Side-chain swaps in an antibody Fv against the BAZ1A bromodomain

Target, the bromodomain of human BAZ1A: GGVHELSAFEQLVVELVRHDDSWPFLKLVSKIQVPDYYDIIKKPIALNIIREKVNKCEYKLASEFIDDIELMFSNCFEYNPRNTSEAKAGTRLQAFFHIQAQKL

Starting Fv, numbered sequentially along each chain: VH: QVQLQESGPGLVKPSQTLSLTCTVSGYSISSGYYWHWIRQHPGKGLEWIGSIHRSGDTDYNPSLKSLVTISADTSKNQFSLKLSSVTAADTAVYYCARTDYYWSSHRYGMDVWGQGTTVTVSS VL: DIQMTQSPSSVSASVGDRVTITCKASQSISSYVAWYQQKPGKAPEPLIYDASSLESGVPSRFSGSGSGTDFTLTISSLQPEDFATYYCQQFYSTPYTFGQGTKLEIK

A model of the two together, with the target as the first chain:
């Protein structure tokens, strides 16, 4: 991961945040609104945290960055049944991510 | 301002296909998040029929089984409902509605509704 | 399917009264609830989204609260134009079900 990869990670995160299906993923899930979430999901992550890790140069390999984004989607699908609004958003955003990641 | 207007025949015979169109003005349907069909039976509450996402993905109420098709025509700024094999139980006021795009916050609720169109299924 | 149970089915109240309408979901649905007002012969009008956020142009006497399974719509001081039927709707999962409605009548 050189400077060009870190710039590409930032660009991709910005595109994810701007997507209209990013709303479930912008911040960590509220324990008040979803009391059992953290009993089920053991490695919580969200776009604001991933963006901070990019800004602090915490990703050494592209695979580490990709793994965090995929973890974010995997958490969504583990917690949420497929007919939920969050899972539908996750499915569309993940498809968008896969397209954008090819362009890196 | 955004306006939604339902159109279609008010009387449909049993076993026929009910076809309704929602015409959107003052807003591009490609800019919205979800576009919905809802109905209200005489003297009763509201029933969600289905929705189409701006990507073209659709979701339908399982209670209508395979009878429903929702589609969009972005060049005409319209989206449509087809409900096949209708019976008297499909007599209702039919509404179209929008869930708006709001990239910085949650998208819940139907923030703009059409005026509704009455459909009677009768011999 | 998620059932949304409203109570009461109807309420008679006077101008100036405080009214609370409740909506109970058959399972936890986070804050994914909207509230609508419907006057006779008219389409529903949005009031509240995301359980507690007011739609644009809605008077501040309307408020929403709750998360999980128990949600409320409160009108702090009824006005003549508030006599209508009120519906909640969940957006947690398809089918996006409505409550049965609460008719608010003048008395």

All structures and binding outcomes here were computed by a model, and none was measured in the laboratory.

1. VH Y102D and VH S104G, made together in the starting Fv, ranked slightly better, and this design became the parent. Neither CDR-H3 position held a stable contact with the target before or after. The added negative charge or the flexibility of glycine may have helped indirectly, but their effects could not be separated.

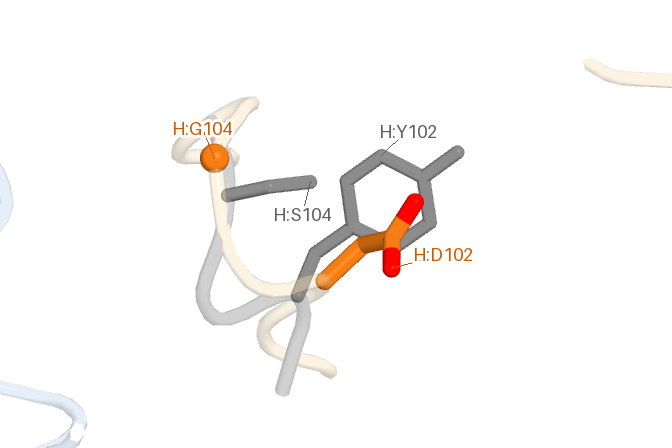
VH Y102D and VH S104G, with old side chains in gray and new in orange; target residues, blue in close-ups, were too distant to appear here. Each close-up shows one of several predicted models, with close polar atoms joined by dashes; some don't hold up in repeat predictions, and the text doesn't count them.

2. With VH D102Y and VH G109A, computed binding went down, and the parent was kept. Neither site engaged the target in either form. Elsewhere, VH R54 gained packing against target D20 and VL T94 a hydrogen bond to target K88, so the contacts did not explain the decline.

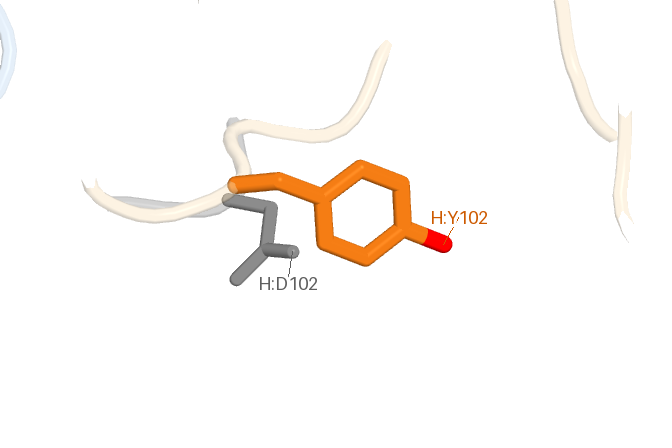
VH D102Y, with no target residue near enough to draw.

3. VH Y101R, VH D102Y and VH R107S came out far behind in the prediction and were dropped. In CDR-H3, Y101 had rested against target D20, and arginine kept that contact while adding a salt bridge. VH positions 102 and 107 still had no lasting partner, but VH H106 lost its packing against target W23. The swaps may have unsettled the loop, at a cost that the new charge pair could not repay.

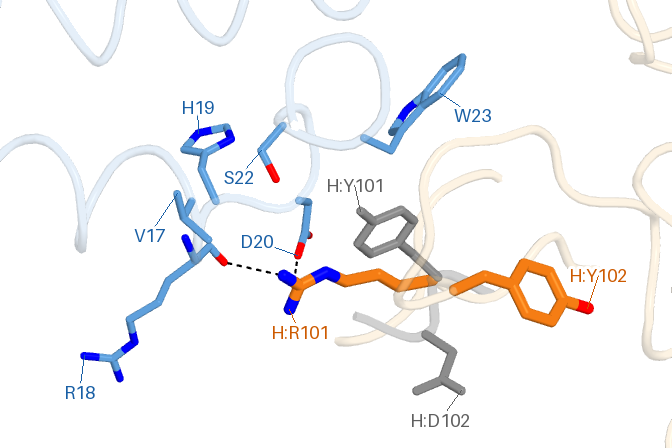
VH Y101R and VH D102Y, with target V17, R18, H19, D20, S22 and W23.

4. VL S30R left computed binding about the same, so the parent stayed. This CDR-L1 serine had only grazed target Q33 and V34. The longer, positively charged arginine lay against V34 and formed a salt bridge with target E86, while VH Y33 gained a hydrogen bond to target R92. The cost of stripping water from charged groups and immobilizing a flexible side chain may have cancelled these gains.

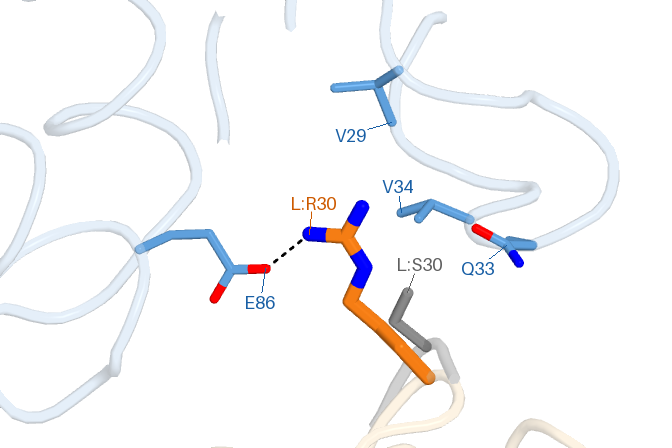
VL S30R, with target V29, Q33, V34 and E86.

5. VH H53Y with VH D102Y was predicted to be severely damaging and was not kept. In the parent, H53 of CDR-H2 had both packed against target R92 and hydrogen-bonded to it, whereas VH D102 had no regular contact. The new design could not be placed reliably on the target, so its contacts were unknown. Tyrosine may have been too large for the space beside R92, although the swap at 102 could have shared the blame.

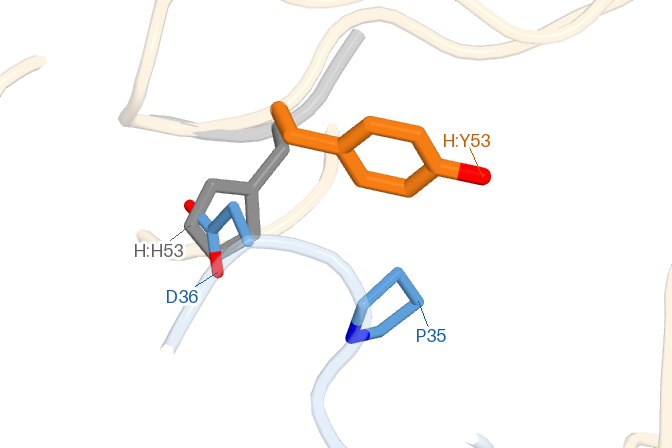
VH H53Y, with the old binder overlaid on the new pose and target P35 and D36 drawn.

6. The combination of VH Y108F, VL S30R, VL F91W and VL S93A ranked better and became the parent. In CDR-H3, F108 kept the tyrosine's packing against target W23 and also met target S85. VL R30 again reached target V34 and paired with E86. In CDR-L3, position 91 kept its backbone hydrogen bond to target S85, and A93 lay against target N83 and T84 as serine had. Removing hydroxyls at VH 108 and VL 93 may have made these side chains easier to bury. No single swap could be credited, and S30R had not helped alone.

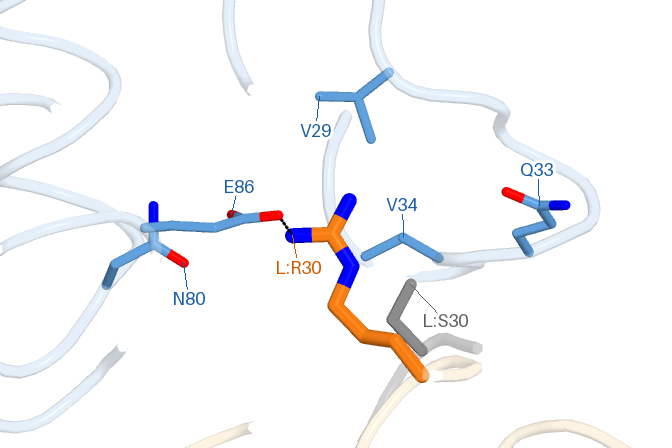
VL S30R, with target V29, Q33, V34, N80 and E86.

7. For VH W103Y the predicted effect was neutral, and tryptophan was retained. Neither ring contacted the target consistently in this comparison. Nearby in CDR-H3, Y101 gained a hydrogen bond to the backbone of target R18, and H106 gained one to target W23, without evident benefit.

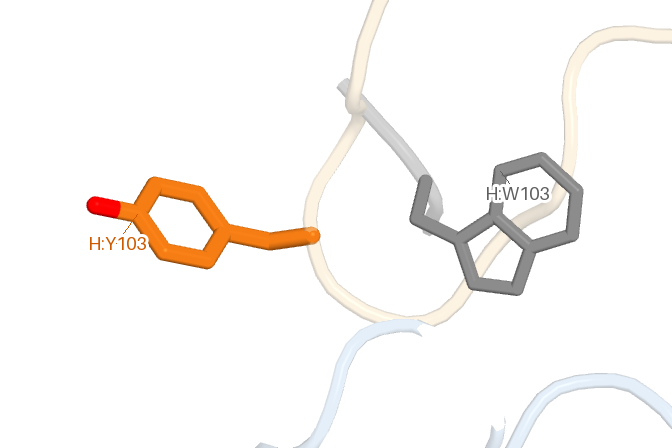
VH W103Y, with the old binder overlaid on the new pose and no target residue in range.

8. VH Y101F ranked about level with the parent and was not adopted. Phenylalanine preserved the packing against target D20 and also reached target W23. VH Y33 gained packing against target D21, and VL R30 a hydrogen bond to target N80. The hydroxyl at VH 101 therefore appeared dispensable while the ring remained.

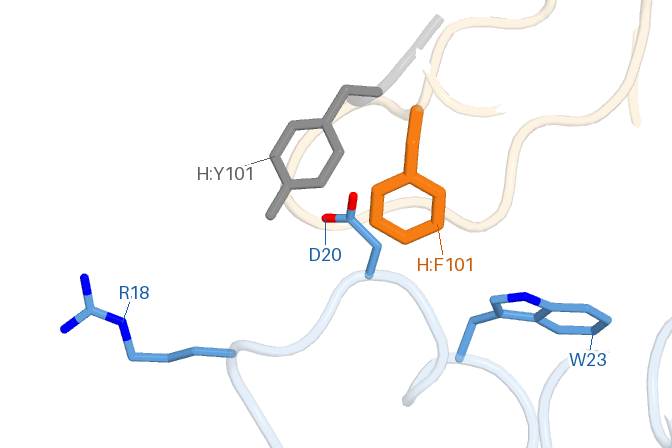
VH Y101F, with target R18, D20 and W23.

9. VH H106F was predicted to be tolerated, with no gain to displace the parent. Both histidine and phenylalanine lay against target W23, suggesting that a flat ring served here whether or not it was polar. Elsewhere, VH D57 met target R92, while hydrogen bonds formed from VH Y101 to the backbone of target D20 and from VL R30 to target N80.

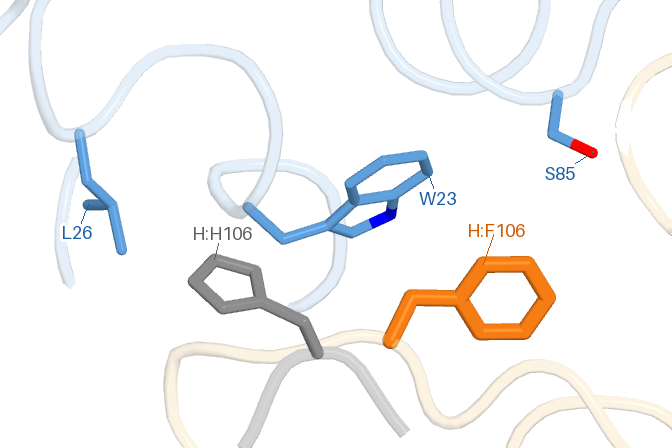
VH H106F, with target W23, L26 and S85.

10. VH D102E, VL S31T and VL A93G together left computed binding essentially unchanged, and the parent stood. The first two sites had no persistent contact before or after. Lacking alanine's methyl group, VL G93 only brushed target N83, T84 and S85. VH Y33 lost its packing against target D20, while VH W103 gained packing against target L26. Small gains and losses may have offset each other.

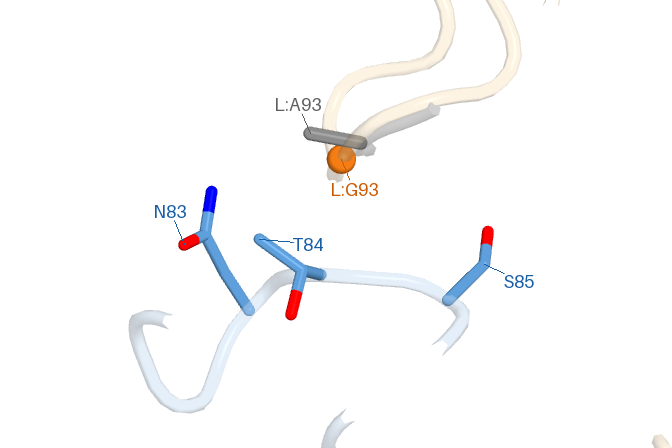
VL A93G, with target N83, T84 and S85.

11. VH D102E alone came out slightly ahead in the prediction and was carried forward. Glutamate kept the negative charge and extended it by one methylene group. Neither acid held on to a target residue, so direct contacts did not explain the gain. The result hinted that the two VL swaps in design 10 had together carried a small cost.

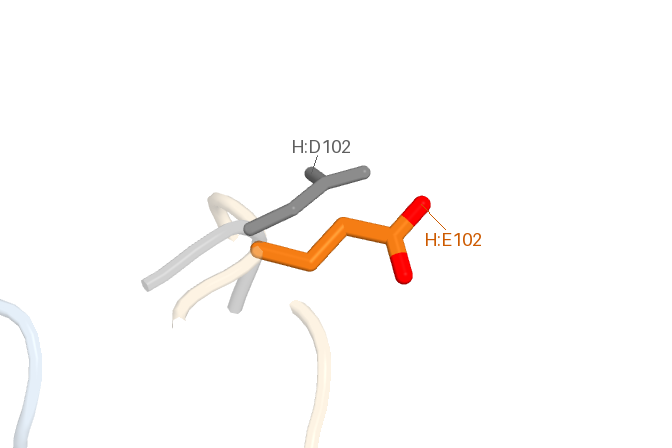
VH D102E, with no target residue close enough to show.

12. VH E102Y, VH F108Y and VL A93S, all returns to starting residues, ranked worse and were discarded. VH 102 still lacked a stable partner, VH Y108 kept target W23 and added S85, and VL S93 stayed against target N83 and T84. VH W103 also met target L26, so lost contacts were not the evident cause. Every design that restored VH Y102 had fallen behind, which suggested a preference for an acid over tyrosine there, although that swap was never made alone.

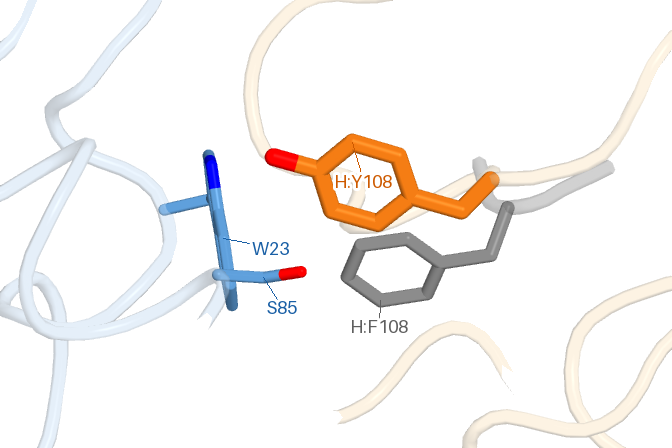
VH F108Y, with target W23 and S85.

13. With VH Y101F, VH H106F and VL S31T, the predicted effect was negligible, and the parent remained. VH F101 stayed against target D20, VH F106 kept target W23 and added S85, and VL 31 remained unengaged. VH W103 and VL T94 gained packing against target L26 and K88, respectively, while VH Y33 lost its packing against D20. The two ring swaps thus appeared tolerated together as well as singly.

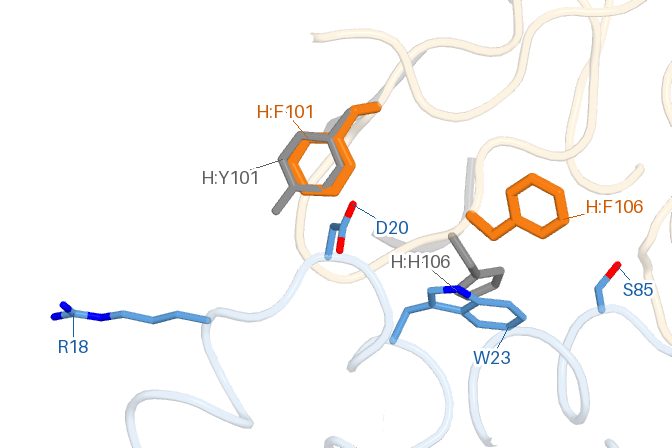
VH H106F and VH Y101F, with target R18, D20, W23 and S85.

14. VH S105T with VH H106F ranked about the same as the parent and was not taken up. Threonine, like serine, only skimmed target W23, and phenylalanine took over the histidine's packing against it. VH Y33, D57 and W103 gained packing against target D21, R92 and L26, respectively, while VL R30 lost its packing against target V34. This reshuffling brought no predicted advantage.

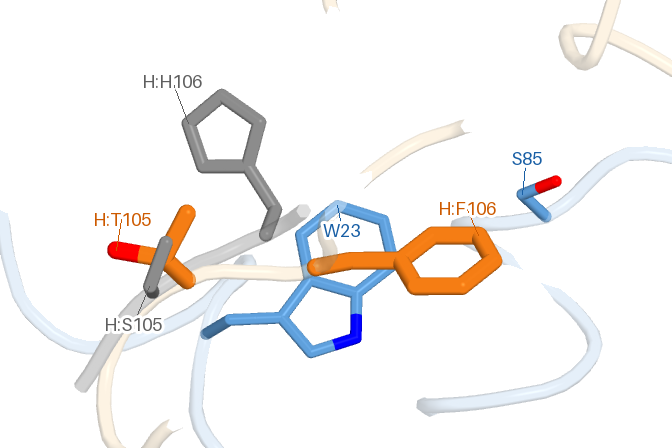
VH H106F and VH S105T, with target W23 and S85.

Design 11 was the best overall and ranked far better than the start, with a confidently predicted interface. It carried VH Y102E, S104G and Y108F, together with VL S30R, F91W and S93A.

Its sequence: VH: QVQLQESGPGLVKPSQTLSLTCTVSGYSISSGYYWHWIRQHPGKGLEWIGSIHRSGDTDYNPSLKSLVTISADTSKNQFSLKLSSVTAADTAVYYCARTDYEWGSHRFGMDVWGQGTTVTVSS VL: DIQMTQSPSSVSASVGDRVTITCKASQSIRSYVAWYQQKPGKAPEPLIYDASSLESGVPSRFSGSGSGTDFTLTISSLQPEDFATYYCQQWYATPYTFGQGTKLEIK

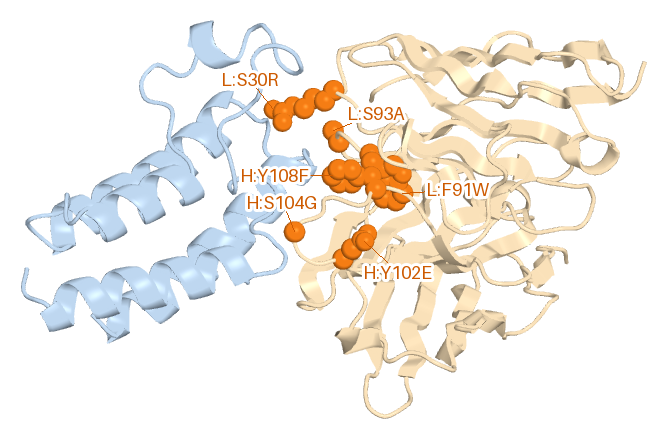
The whole final complex, with the target in pale blue, the binder in pale orange and side chains that differ from the start as orange spheres.

In VH, the predictions favored aromatic rings around the target loop bearing D20, D21 and W23, backed by complementary charges. Y33 hydrogen-bonded to target D21 and W23, position 101 lay against D20, and positions 106 and 108 against W23. Tyrosine or phenylalanine served at 101, and histidine or phenylalanine at 106. VH R54 paired with target D20 and VH D59 with target K88, while VH Y34 and H53 held target R92. In the best design, VH W103 also rested against target V17 and R18.

In VL, the favored design used backbone hydrogen bonds from positions 91, 92 and 94 to grip target N83 and S85. VL Y96 also bonded to S85, and VL R30 and Y32 engaged target E86. VL R30, W91 and A93 with VH F108 were predicted to be advantageous as a set. Away from the direct contacts, the predictions favored an acid at VH 102, with glutamate slightly ahead of aspartate. They argued against the combinations that put tyrosine at VH 102, especially alongside VH H53Y or VH Y101R and R107S, and against counting on an extra salt bridge alone to raise computed binding.